Substitutions in a nanobody against an OmpR/PhoB-type domain-containing protein

Target, an OmpR/PhoB-type domain-containing protein: MHLAKGKEYHFLNFQLVPDQARLLRQGVDVPLAPKTLHFLCLLIHAGNAVVSRDRLFDVLWEGRAVSDESLAQVVAQCRRALGDSAAQQKVIKTVPKLGFRFVPELRVVSAEEPTQL

Starting nanobody, numbered sequentially rather than by an antibody scheme: EVQLVESGGGVVQPGGSLRLSCAASGFAVSDGTMYWYRQAAGIERELIASIDTDGIIIYVDSVKGRFTISRDNSENTMYLQMNSLRAEDTGLYYCTAVVVTGSVGRITEAYRYWGQGTLVTVSS

All structures and binding outcomes here came from computation, and none was measured.

1. Threonine in place of binder Ala28 was, in a word, neutral for predicted binding. Neither residue at this CDR1 position kept a steady contact with the target, so the added hydroxyl presumably had no partner there. The starting design remained the incumbent.

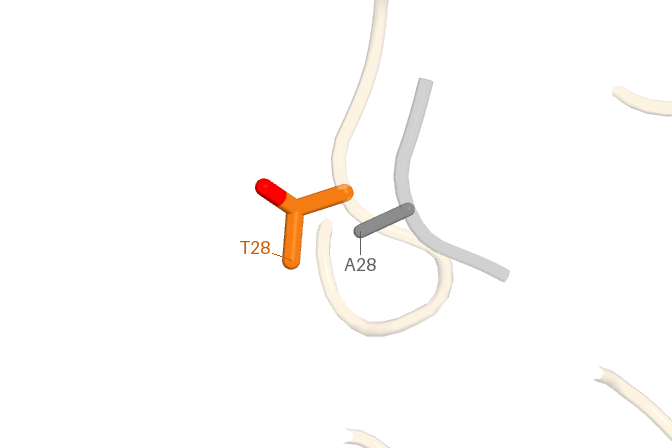
Threonine (orange) in place of Ala28 (gray), with no target residue (blue in other close-ups) near enough to draw. Only one of the repeated predictions is pictured each time, with dashes for its possible hydrogen bonds; a bond that most other predictions lack is treated as absent in the text.

2. The variant with tyrosine in place of Ile58 in CDR2 and histidine in place of Tyr111 in CDR3 was expected to bind less avidly than the incumbent. The positions still lay against target Gln26 and Ser110, respectively. However, binder Ser50 and Asp52 lost their hold on target Gln26, and gains elsewhere, including a salt bridge from binder Arg45 to target Glu113, apparently did not compensate. Neither substitution could be blamed alone, and both were dropped.

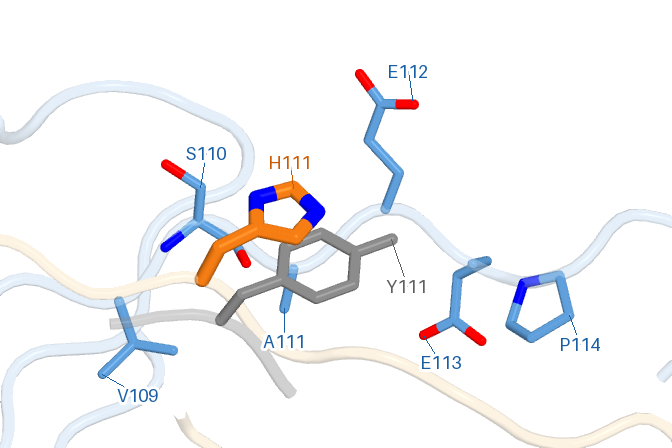
Histidine in place of Tyr111, beside target Val109 through Pro114.

3. Valine in place of Ile58, with proline in place of Thr108 in CDR3, decreased the binder's predicted affinity. Valine still met target Gln26. The threonine's backbone had hydrogen-bonded to those of target Leu106 and Val108, but proline, which lacks an amide hydrogen, kept only the Val108 pairing. That plausibly contributed, though neither substitution was isolated. The incumbent stayed.

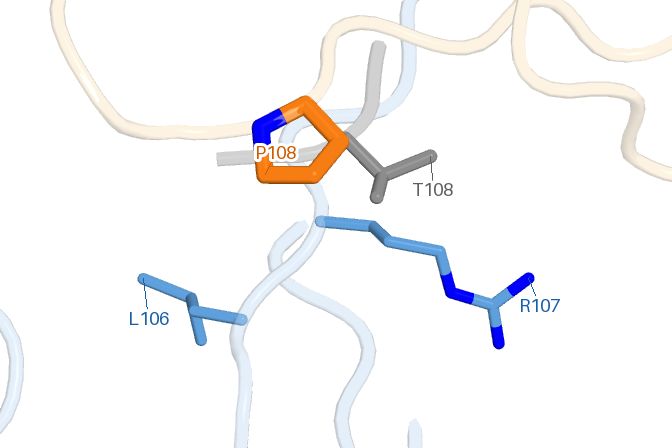
Proline in place of Thr108, with target Leu106 and Arg107.

4. Predicted binding with tyrosine in place of Glu109 in CDR3 was essentially unchanged. The ring rested on target Val108, which glutamate had only grazed, while binder Asp52 lost contact with target Gln26. The gain and loss may have cancelled, and the variant was set aside.

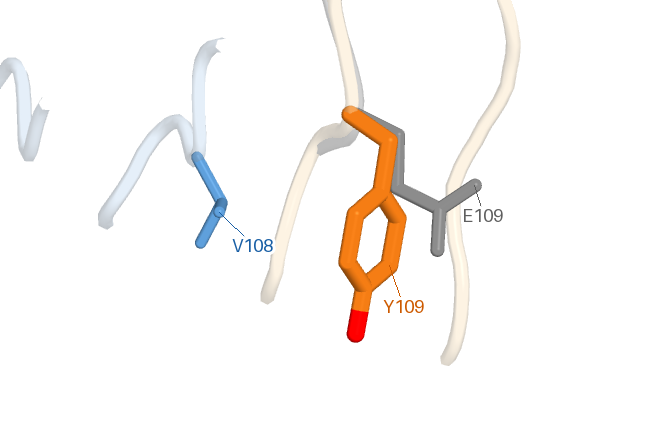
Tyrosine in place of Glu109, with target Val108.

5. Glutamate in place of Thr108 and arginine in place of Tyr111 were evaluated together, and the modelled binder was about as tight as the incumbent. Glutamate kept the backbone pairing and added a salt bridge to target Arg107, whereas arginine gave up most of tyrosine's contact with target Ser110. These effects may have offset each other. Neither substitution was kept.

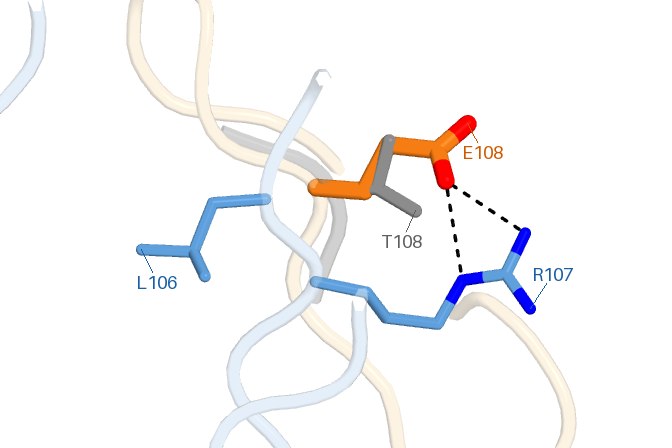
Glutamate in place of Thr108, with target Leu106 and Arg107.

6. By the model's reckoning, asparagine in place of Ile58 made a weaker binder than the incumbent. Asparagine gained a hydrogen bond to the backbone of target Gln26, but binder Ser50 lost its own. Binder Asp52 also left that glutamine, and framework Leu47 left target Val28. Isoleucine's nonpolar bulk probably seated this target loop better than a polar amide did, and it was retained.

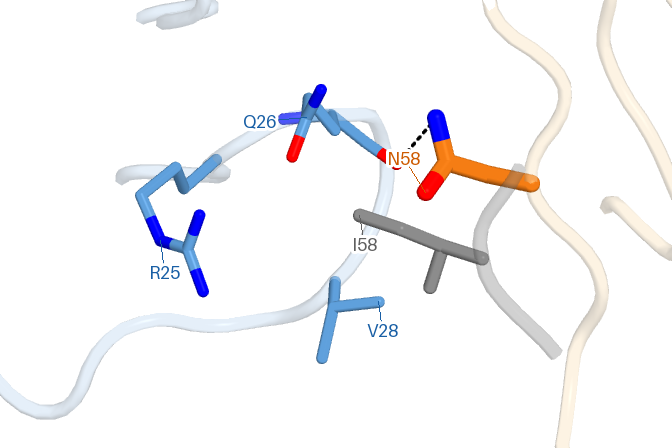
Asparagine in place of Ile58, with target Arg25, Gln26 and Val28.

7. The one-word prediction for isoleucine in place of Val100 in CDR3 was neutral. Valine had only brushed target Arg107, and the larger isoleucine found no lasting contact, suggesting a peripheral position. The starting design was still the incumbent.

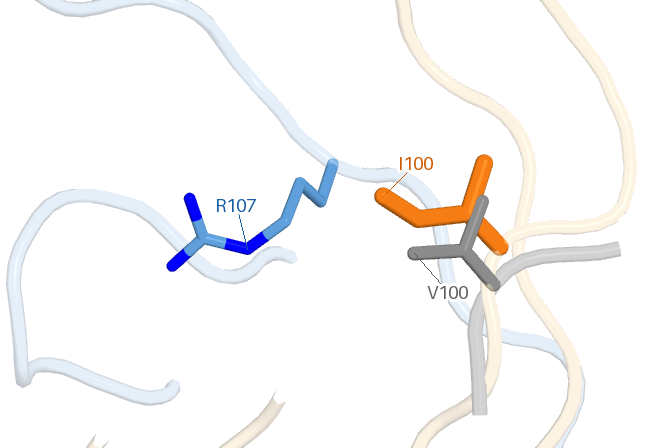
Isoleucine in place of Val100, with target Arg107.

8. The variant with tyrosines in place of both Val98 and Glu109 in CDR3 was predicted to bind more avidly than the incumbent. Tyr98 preserved valine's packing against target His10 and Val109 and reached target Glu8 with a hydrogen bond, while Tyr109 covered target Val108. Binder Arg112 lost its salt bridge to target Glu8 and its backbone bond to target Ser110. Since Tyr109 alone had been neutral, Tyr98 probably made the difference, by itself or with its partner. Both entered the new incumbent.

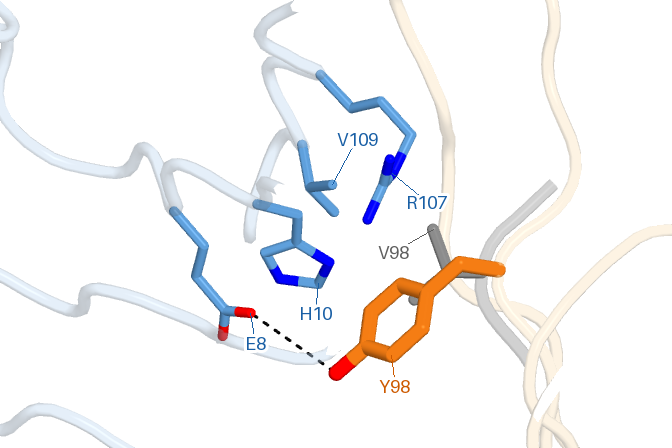
Tyrosine in place of Val98, with target Glu8, His10, Arg107 and Val109.

9. Within CDR3, leucine in place of Arg112 sharply decreased computed affinity. Arginine by now only skimmed target Val109, and leucine made similarly faint contacts, while binder Tyr111 slipped off target Pro114. These changes did not explain so large a loss, although positive charge may have mattered near target Glu8, Glu112 and Glu113. Arginine stayed.

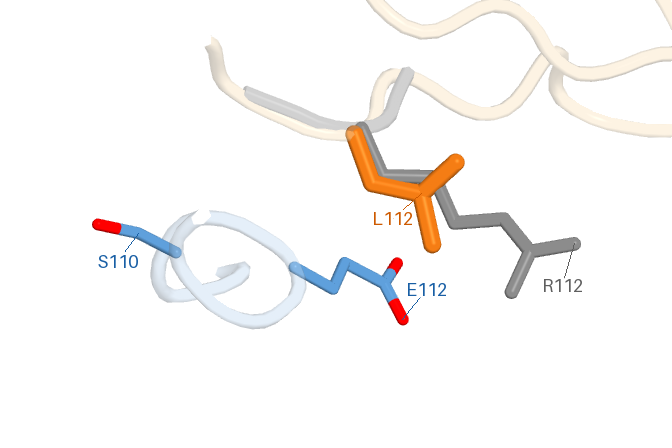
Leucine in place of binder Arg112, with target Ser110 and Glu112.

10. Modelled binding with glycine in place of Tyr35 in CDR1 was greatly reduced. The ring had lain against target Gln26, and without it the nanobody could not be placed reliably on the target. Removing the side chain may have taken away that loop's support or unsettled the nanobody itself. The variant was discarded.

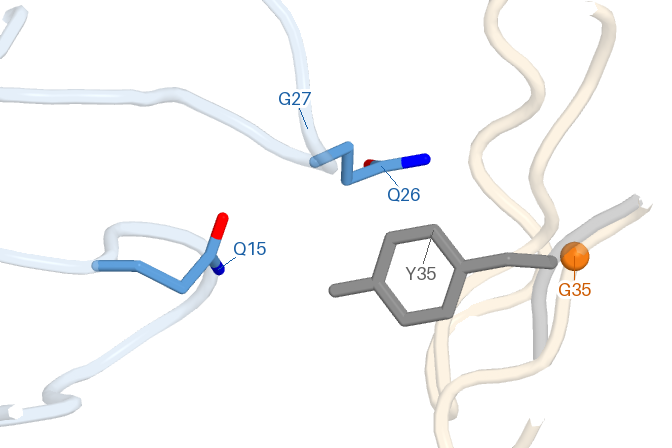
Glycine in place of Tyr35, laid onto the earlier design's pose, with target Gln15, Gln26 and Gly27.

11. Valine in place of Ile58 and aspartate in place of Tyr109 were evaluated next, giving a looser predicted binder than the incumbent. Isoleucine now touched target Arg25 and Gln26, but the shorter valine reached only Gln26. Aspartate, small and charged, scarcely met the nonpolar target Val108. Either loss of packing could have been responsible, and the incumbent stood.

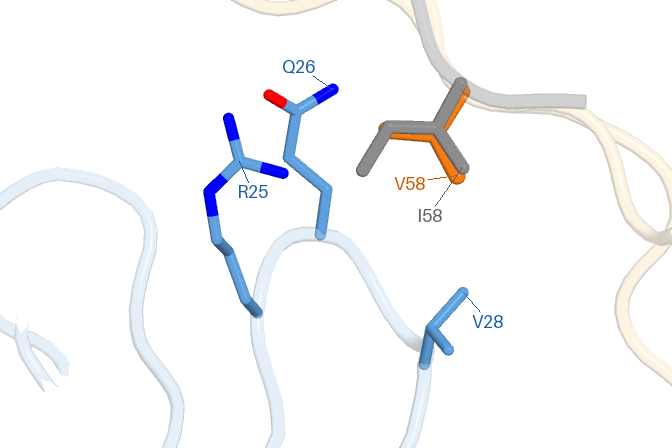
Valine in place of Ile58, with target Arg25, Gln26 and Val28.

12. As the model reckoned it, asparagine in place of Tyr111 made a stronger binder than the incumbent. Tyrosine had leaned on target Glu112, Glu113 and Pro114, whereas asparagine held no steady contact. Binder Ile107 gained packing against target Leu106 and binder Trp114 hydrogen-bonded to target Glu112, though binder Ala110 lost its backbone bond to target Ser110. The smaller residue perhaps let its neighbours settle differently. This variant became the incumbent.

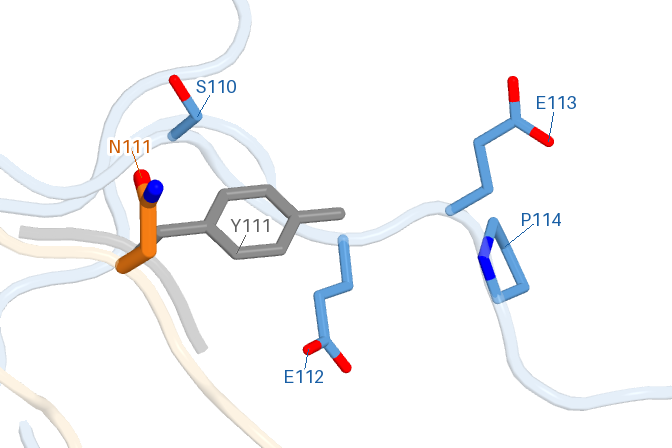
Asparagine in place of Tyr111, with target Ser110, Glu112, Glu113 and Pro114.

13. Serine in place of binder Thr108 was predicted to be, in a word, better. Losing the methyl group preserved both the backbone pairing with target Leu106 and Val108 and the contact with target Arg107, so local contacts did not explain the gain. Binder Ile107 left target Leu106, but binder Tyr35 hydrogen-bonded to target Gln15 and binder Asp52 met target Asn13, possibly through a small shift in pose. Serine was carried forward.

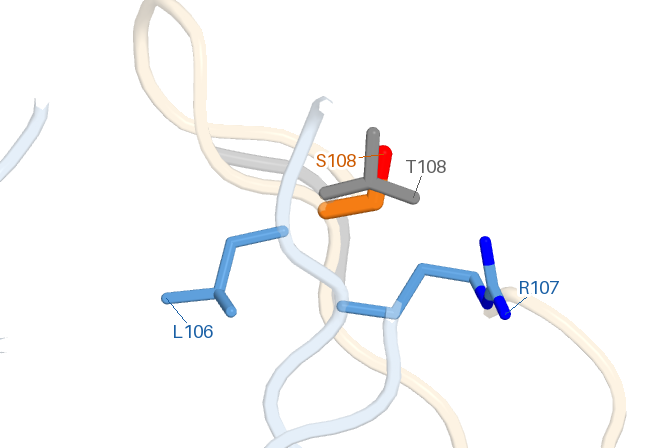
Serine in place of Thr108, with target Leu106 and Arg107.

14. The variant with asparagine in place of Tyr98 was expected to bind less avidly than the incumbent. Asparagine still touched target Val109 but no longer target His10, and binder Asp52 lost its packing against target Asn13. Valine and tyrosine had each spanned His10 and Val109, suggesting that this patch favored more nonpolar surface. Despite new contacts elsewhere, the variant was dropped.

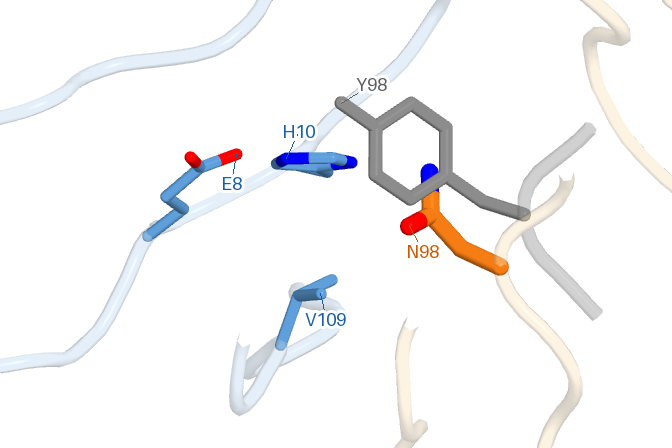
Asparagine in place of Tyr98, with target Glu8, His10 and Val109.

15. Asparagine in place of Ile58, with tyrosine in place of Asn111, greatly decreased the binder's predicted affinity. Position 58 lost target Arg25, and binder Asp52 lost target Asn13 and Gln26. Position 111 exchanged target Pro114, which asparagine had come to touch, for target Ser110 and Glu112. Variants 6 and 12 suggested that both substitutions contributed, and added backbone bonds along CDR3 did not rescue them. The incumbent was kept.

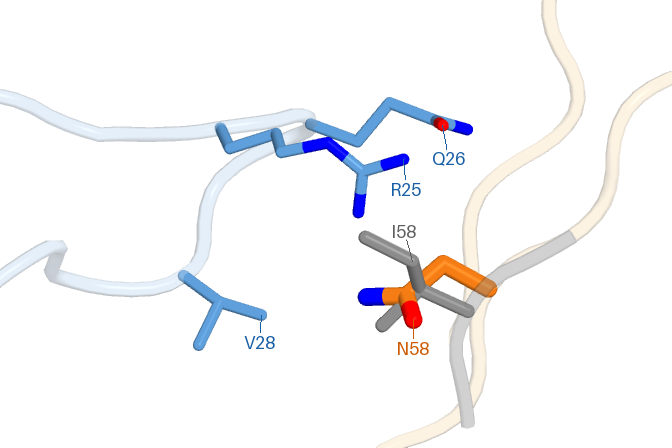
Asparagine in place of Ile58, beside target Arg25, Gln26 and Val28.

16. Computed binding with proline in place of Arg106 in CDR3 was about the same as the incumbent's. Arginine's contact with target Asn48 gave way to a glancing one with target Leu106, and binder Tyr35 lost its hydrogen bond to target Gln15. Neither lost interaction therefore seemed essential. Proline was not adopted.

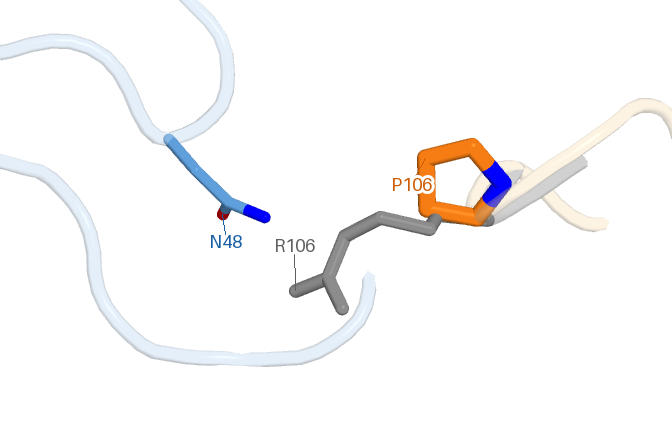
Proline in place of Arg106, with target Asn48.

The best design was variant 13, carrying Tyr98, Ser108, Tyr109 and Asn111. It was predicted to bind far better than the starting nanobody, with a confidently modelled interface.

Final sequence: EVQLVESGGGVVQPGGSLRLSCAASGFAVSDGTMYWYRQAAGIERELIASIDTDGIIIYVDSVKGRFTISRDNSENTMYLQMNSLRAEDTGLYYCTAYVVTGSVGRISYANRYWGQGTLVTVSS

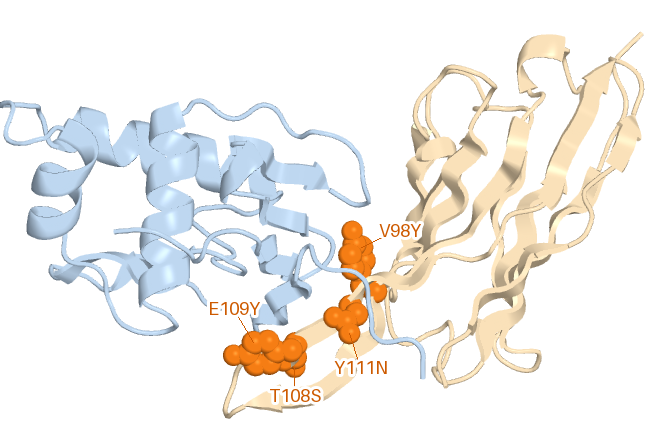
The final complex, with the target pale blue, the binder pale orange and the side chains that differ from the start as orange spheres.

The predictions favored a binder that held two parts of this target. At the target loop around Gln26, they favored an aromatic Tyr35 and a nonpolar Ile58 on the binder, supported by hydrogen bonds from Ser50, Asp52 and the Ile56 backbone. Along the target strand from Leu106 to Ser110, they favored backbone pairing with CDR3, with serine preferred to threonine at binder position 108. Tyrosine suited binder position 98, over target His10 and Val109, and asparagine was preferred to tyrosine at 111. Binder Tyr109 covered target Val108 but showed no benefit alone.

The predictions argued most strongly against stripping the side chain from binder Tyr35 or exchanging the charged Arg112 for leucine. They also disfavored asparagine at binder positions 58 and 98. Every variant that replaced Ile58 fared worse, although valine and tyrosine there, like proline at 108, were tried only alongside another substitution.